# Reading an antibody interface with RsfS, replacement by replacement

The target is ribosomal silencing factor RsfS: MWYHSFRPVSNRARRALLDSETLAQRAVDVLSDRKALDIALIDISKNATFTDYFVIATAQSPLQFNALAEYLESDLGPEGVDLRHKEGTPDSGWMLLDFGDIIVHIFSPEQRQYYRLEDLWGRTSPVVRFAD

The starting binder is an antibody Fv: VH: QVQLVQSGAEVKKPGASVKVSCKASGYTFIVFYMHWVRQAPGQGLEWMGWIFPGLNSTNYAQKVQGRVTMTADTSTSTAYMDLRSLRSDDTAVYYCARLEPPLGMAVWGQGTTVTVSS VL: DIVMTQTPLSLSVTPGQPASISCKSSQSLVSSGGNTYLYWYLQKPGQPPQLLIYEASKRASGVPDRFSGSGSGTDFTLKISRVEAEDVGIYYCMQDFGLTPTFGQGTKVEIK

Here is the predicted structure of the unmutated complex.
């Protein structure tokens, strides 16, 4: 026996409609569609409680940094996922977008190597890399 | 809007320990390196190490290796620097500073004066 | 470790006149990607250091255009085209090649 349109929902609070893994994949898809390079997804959910995924990508120009940030905000916003914190500038070679359940880092090639975020977290967390 | 607020001044005797706190606000604490830098009276700046708060991953300057422990509490967005076996030449102002690519240490705490005297 | 050497260690300047501070590193601060990990800080009396220059030549936000940085490799210069009373303090160069920063000795700038 099956039920039409049944969905369990908490009576005390409404949560985002997407789970964090689906949200991370959406971010990866946006970055890939906009030609970001070296996209990496790090599942930190088993090693930390403050967020579930890091999504890391490389941008090669200030225009691309801006475009990636805009597309991420516009694609994820309608899903009920609000940007909690945004930092960095395109000219700096680094931008951070904190969506709560996921944190997206966009780096220039040089700043990505210097910052070593994925090297630090990849020691104890699963890393998935996406082919360009 | 990014702020680093440090704990108050400390007076210690030789052989004691001191634990300085650095409360962070206005940013995503867990994904930024936090440096600790000290300055003895009339002297230059001396790097002590960094912590990456999300992992409590650390790297210490050789001069203080073995006497320093840096930790972070992600629930309160607070970094800590614990310096043990204090000597008179540990008398200094201790700063926390957030690394921000490509700016380096762009945001600094107000400093914490630690005085070690008998 | 990379040693940073500043000259002069003290500088007394008539207001409105230029000042120049040299910083030399014991090895190149330029990465294979062309970025330079050289920074300048000003520490005013009683204050924490404040960032003036990053990547050897780029001014941090809010820093007046009378401050300029130059140099590459191992030889770097901070110039103040017209020193003002608010520029008094100690200037430090710093390198952060590989997340193990070291500072120069500092250059104290005073008004004559």
């Amino acid at each position: 026996m099956w039920y039409h349109s049944f969905r369990p929902v908490s009576n005390r609070a409404r949560r985002a409609l997407l789970d964090s893994e689906t949200l991370a994949q959406r971010a990866v898809d946006v970055l890939s569609d906009r030609k970001a390079l070296d996209i990496a997804l790090i599942d930190i959910s088993k090693n930390a409680t403050f967020t579930d995924y890091f999504v890391i990508a490389t941008a090669q120009s200030p225009l691309q940094f801006n475009a990636l940030a805009e597309y991420l905000e516009s694609d994820l916003g309608p899903e009920g996922v609000d940007l909690r914190h945004k930092e960095g500038t395109p000219d700096s070679g680094w931008m951070l977008l904190d969506f709560g359940d996921i944190i997206v880092h966009i780096f220039s090639p040089e700043q990505r190597q210097y910052y070593r975020l994925e090297d630090l977290w990849g020691r104890t967390s699963p890393v998935v890399r996406f082919a360009d | 809007q990014v702020q680093l607020v440090q704990s108050g001044a400390e007076v210690k005797k030789p052989g004691a320990s001191v634990k300085v706190s650095c409360k962070a606000s206005g940013y995503t604490f867990i994904v930024f390196y936090m440096h600790w830098v000290r300055q003895a009276p009339g002297q230059g700046l001396e790097w002590m190490g960094w912590i990456f708060p999300g992992l409590n991953s650390t790297n210490y300057a050789q001069k203080v290796q073995g006497r320093v422990t840096m930790t972070a509490d992600t629930s309160t967005s607070t970094a800590y620097m614990d310096l043990r076996s204090l000597r008179s030449d540990d008398t200094a102002v201790y700063y926390c500073a957030r690394l921000e690519p490509p700016l380096g240490m762009a945001v600094w705490g107000q400093g914490t004066t630690v005085t070690v005297s008998s | 470790d990379i040693v940073m050497t500043q000259t002069p260690l003290s500088l007394s300047v008539t207001p409105g006149q230029p000042a120049s501070i040299s910083c030399k590193s014991s090895q190149s601060l330029v990465s294979s990607g062309g970025n330079t990990y050289l920074y300048w800080y000003l520490q005013k009396p009683g204050q924490p250091p404040q960032l003036l220059i990053y990547e050897a030549s780029k001014r941090a936000s809010g820093v007046p255009d009378r401050f300029s940085g130059s140099g590459s490799g191992t030889d770097f210069t901070l110039k103040i085209s017209r020193v003002e009373a608010e520029d008094v303090g100690i200037y430090y160069c710093m390198q952060d090649f590989g997340l193990t920063p070291t500072f120069g000795q500092g250059t104290k700038v005073e008004i004559k």

Numbering runs sequentially along each chain. Binder residues carry VH or VL, and residues without a prefix belong to the target.

The site spans strands bearing F54, E87, W94 and L96, and a helical stretch bearing E110, Y114, Y115 and L120. VH reaches both regions, while VL meets E110 and Y114. Every structure and change in binding described here is predicted, not measured. Each candidate is compared with the parent sequence, the best design so far.

## 1. VL G33L + VL F97L

How would this pair change the binder's engagement with the target?

Result: It strengthens predicted engagement, and both replacements join the parent sequence.

In CDR-L1, VL G33 only grazes E110, whereas leucine rests against P109, E110 and Q113. VL position 97 makes no lasting target contact with either side chain. The added packing is a plausible cause, but neither replacement is tested alone.

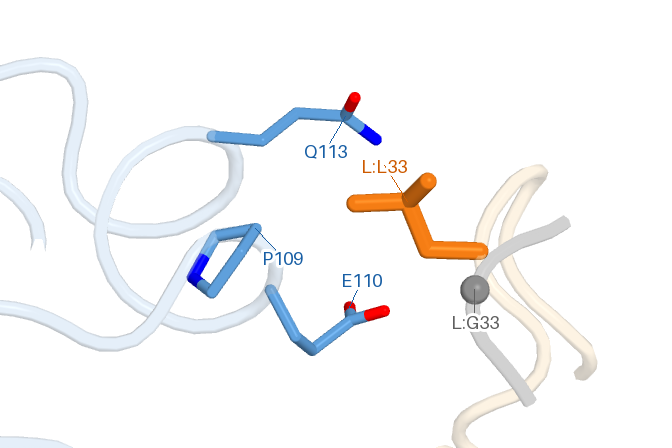
VL G33L beside P109, E110 and Q113, with the old side chain gray, the new one orange and target residues blue. In every panel, a dashed line is a polar contact in that particular model; only those that persist from model to model count as bonds in the text.

## 2. VH G54L

If we swap in VH G54L, does the binder hold on any differently?

Result: Yes, it is predicted to lose much of its hold. The parent sequence stays.

This CDR-H2 glycine brushes F50 and W121. Leucine reaches I44 and F54, but VH I30 loses F54 and VH T74 loses F50. The added bulk may displace neighbouring parts of the binder.

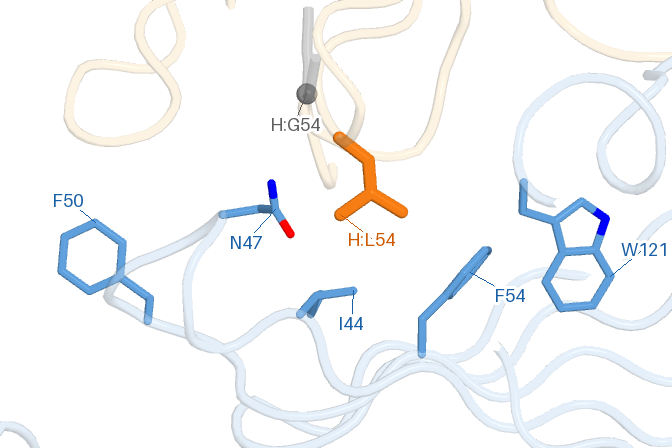
VH G54L with target residues I44, N47, F50, F54 and W121.

## 3. VL Y37L

Is VL Y37L a good idea or a bad idea for binding?

Result: A good idea, as predicted affinity rises. The replacement is carried forward.

The CDR-L1 tyrosine hydrogen-bonds to E110 and lies against E110 and Y114. Leucine keeps only Y114. Elsewhere, VH I30 trades F50 for T51 and I103, VH V31 gains I103, and VH F52 and VH L55 leave W121. The local losses do not explain the gain, which may come from the Fv settling differently.

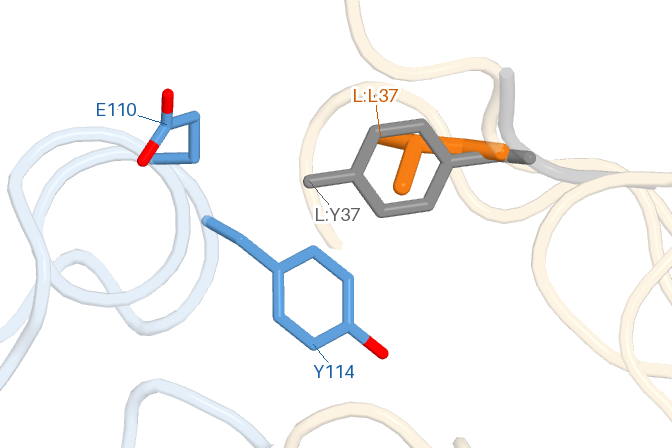
VL Y37L with target residues E110 and Y114.

## 4. VH G26Y + VH P102Q

After these two replacements, does binding go down?

Result: Yes, predicted binding falls sharply, and neither is kept.

In the parent sequence, VH G26 skims H85 and VH P102, in CDR-H3, sits against S92. The candidate cannot be placed reliably on the target, so its contacts are unknown. Exchanging glycine or proline can alter a loop's shape, and either change could be responsible.

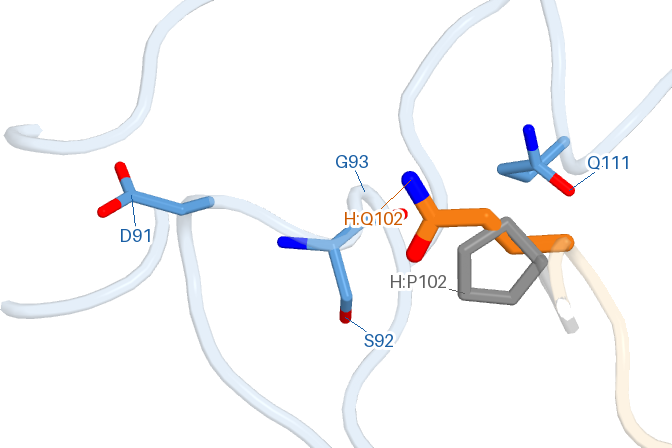
VH P102Q laid onto the parent's pose, near D91, S92, G93 and Q111.

## 5. VH L99G

Is VH L99G favourable or unfavourable for binding?

Result: Strongly unfavourable in the prediction, so leucine stays.

This CDR-H3 leucine lies against Y114 and Y115. With glycine, no dependable bound structure emerges. Removing the side chain probably costs hydrophobic packing and loosens the loop.

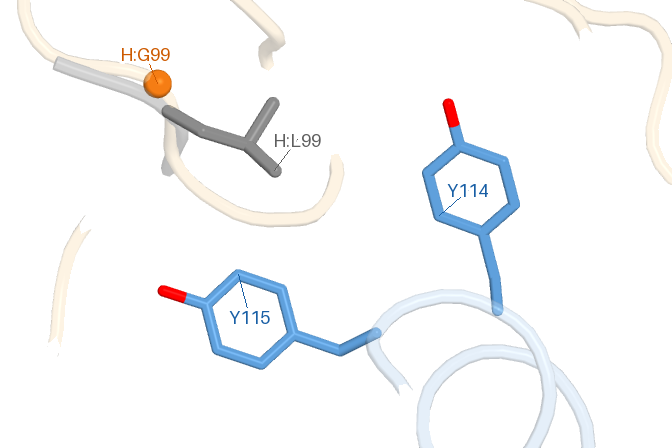
VH L99G with target residues Y114 and Y115.

## 6. VH F32R

Does VH F32R do anything to binding at all?

Result: Yes, it greatly weakens predicted binding and is dropped.

VH F32, in CDR-H1, covers W94 and L96. The candidate's placement is uncertain, but a flexible, charged arginine seems a poor match for this nonpolar patch.

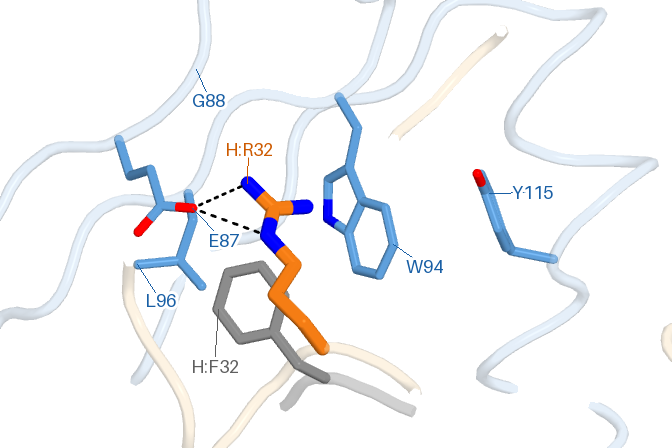
VH F32R with target residues E87, W94, L96 and Y115.

## 7. VH E100V

How would VH E100V change engagement with the target?

Result: It leaves predicted engagement about the same, and the parent sequence stands.

The CDR-H3 glutamate leans on W94 but sits near E87, another negative charge. Valine only grazes both, while VH I30 gains F50, VH L55 gains W121 and VH P102 gains Q111. Relief from repulsion and these gains may be offset by poorer packing against W94.

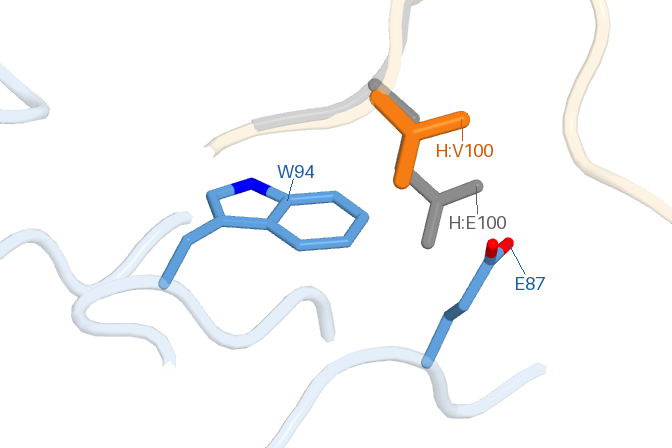
VH E100V with target residues E87 and W94.

## 8. VH P102N

With VH P102N swapped in, does the binder hold on any differently?

Result: Yes, its predicted hold is far weaker. Proline stays.

Proline contacts S92, whereas the asparagine candidate has no trustworthy placement. Both candidates that remove this proline fare badly, suggesting that its rigid ring helps shape CDR-H3.

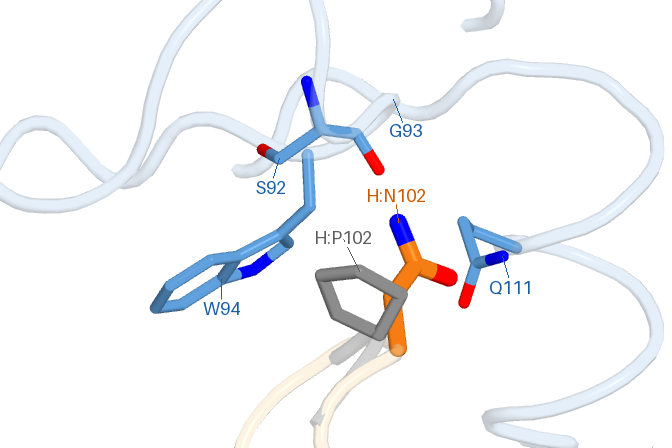
VH P102N laid onto the parent's pose, near S92, G93, W94 and Q111.

## 9. VH V31A

What about VH V31A: good idea or bad?

Result: Good, since computed affinity rises. Alanine enters the parent sequence.

The CDR-H1 valine touches F54, L96, I103 and H105. Alanine retains only F54 and the hydrogen bond from its backbone to Y115. However, VH I30 gains A48, VH Y33 gains L117, and the VH G54 backbone bonds to N47. A smaller side chain may let the surrounding loops seat better.

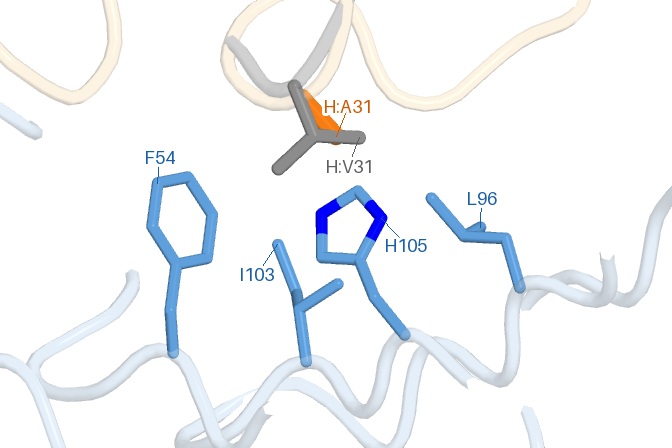
VH V31A with target residues F54, L96, I103 and H105.

## 10. VH F52W + VL L99K

Does binding go down after this pair of replacements?

Result: Yes, modelled binding drops steeply. Neither is carried forward.

VH F52, in CDR-H2, nestles among F54, Y115, L117 and L120, while VL L99, in CDR-L3, meets Y114 and R116. The candidate yields no reliable complex. Tryptophan might crowd its pocket, or lysine might repel R116, but the effects cannot be separated.

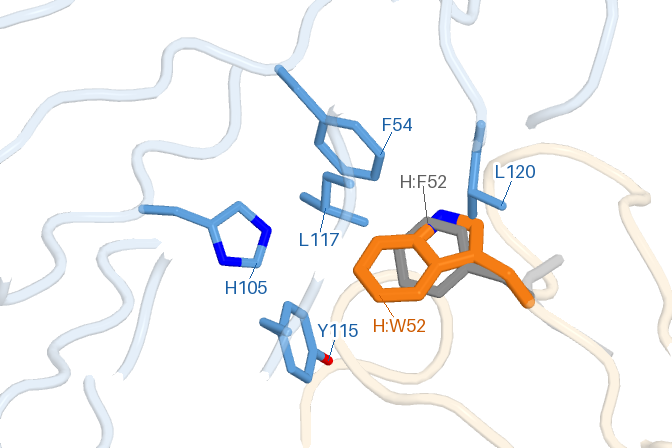
VH F52W laid onto the parent's pose, near F54, H105, Y115, L117 and L120.

## 11. VH Y33F

Would you call VH Y33F favourable or unfavourable?

Result: Unfavourable by a wide predicted margin, so tyrosine remains.

Phenylalanine keeps this CDR-H1 position against Y115, L117 and L120, but lacks the hydroxyl that bonds to the Y115 backbone. The hydrogen bonds from VH A31 to Y115 and from VH G54 to N47 also vanish, as does the contact between VH F52 and Y115. The hydroxyl appears to anchor a wider network.

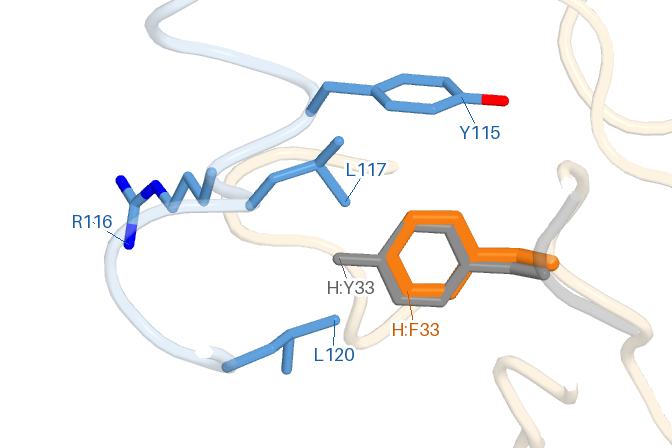
VH Y33F with target residues Y115, R116, L117 and L120.

## 12. VH Y33W

Does VH Y33W make any difference to binding?

Result: Yes, expected binding is much weaker, and the parent sequence stays.

Tryptophan also preserves the ring's packing while losing the bond to the Y115 backbone and the same neighbouring contacts. VH F52 gains W121 and the VL D96 backbone bonds to Y114, apparently without compensating. An aromatic ring alone seems insufficient here.

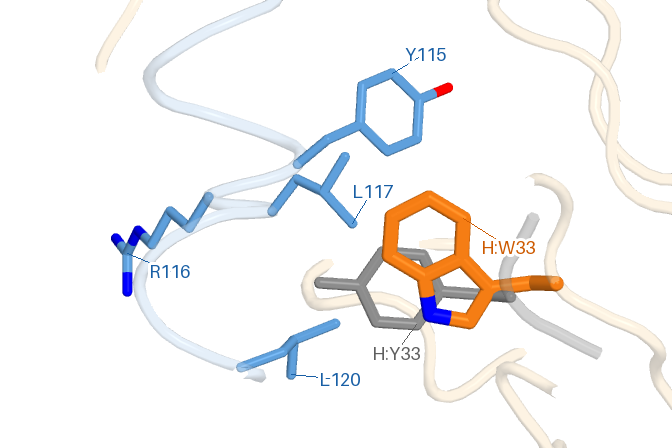
VH Y33W with target residues Y115, R116, L117 and L120.

## 13. VL L99W

How would VL L99W alter engagement?

Result: Modelled engagement is essentially unchanged, and leucine is retained.

Leucine contacts Y114 and R116, whereas tryptophan contacts R116 and L120. VH Y33 loses L117, and the hydrogen bonds from VH G54 to N47 and from VH T74 to the T49 backbone disappear. The larger ring's packing may balance those losses.

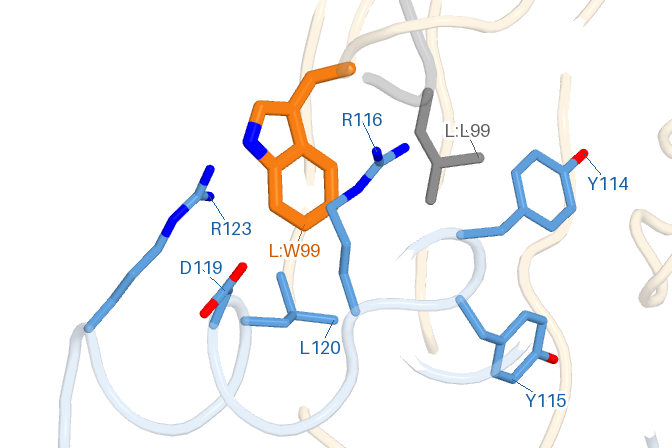
VL L99W with target residues including Y114, R116 and L120.

## 14. VL Y39K

If we swap in VL Y39K, does the hold change?

Result: Not really; it is predicted to be much as before. The parent sequence stands.

The CDR-L1 tyrosine hardly reaches Y114, while lysine hydrogen-bonds to it. Meanwhile VH G54 loses N47, VH E100 loses W94 and VL N35 loses E110, which may cancel the benefit.

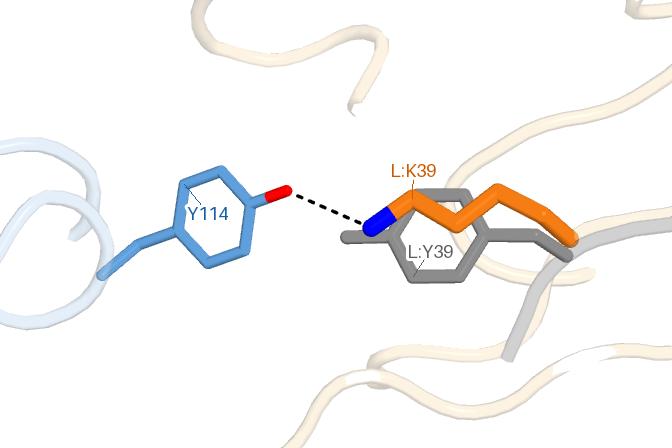
VL Y39K with target residue Y114.

## What this target wants

Candidate 9 is the best overall: VH: QVQLVQSGAEVKKPGASVKVSCKASGYTFIAFYMHWVRQAPGQGLEWMGWIFPGLNSTNYAQKVQGRVTMTADTSTSTAYMDLRSLRSDDTAVYYCARLEPPLGMAVWGQGTTVTVSS VL: DIVMTQTPLSLSVTPGQPASISCKSSQSLVSSLGNTLLYWYLQKPGQPPQLLIYEASKRASGVPDRFSGSGSGTDFTLKISRVEAEDVGIYYCMQDLGLTPTFGQGTKVEIK

It carries VH V31A + VL G33L + VL Y37L + VL F97L. Its interface is confidently modelled, and its predicted binding is far better than the start's.

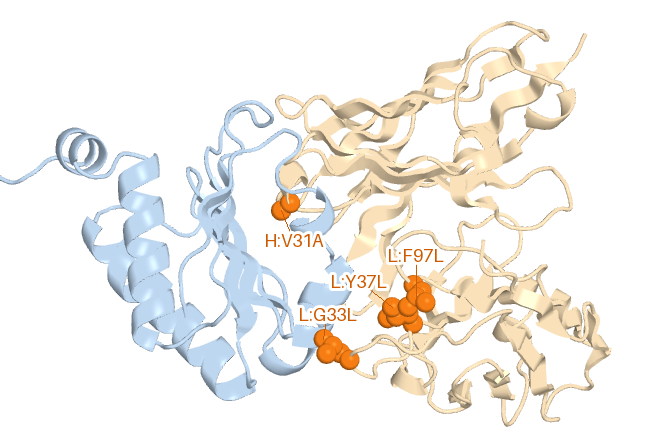
The final complex, with the target pale blue, the binder pale orange and side chains that differ from the start as orange spheres.

The predictions favor hydrophobic packing held in place by hydrogen bonds. At the centre, VH Y33 supplies both a ring and a hydroxyl to Y115, with VH F52 alongside. VH F32 covers W94 and L96, VH L99 and VH P101 meet Y114 and Y115, and VH P102 probably shapes their loop. VH R98 forms a salt bridge with E87, while VH T28 and VL D96 hydrogen-bond to D98 and Y114 respectively, although these polar positions are never varied.

They also favor small residues at VH 31 and VH 54, leucine at VL 37 and, probably, leucine at VL 33. VH 100, VL 39 and VL 99 each tolerate a replacement without predicted gain. They argue against bulk at VH 54, arginine at VH 32, and giving up the VH Y33 hydroxyl, the VH L99 side chain or the VH P102 ring.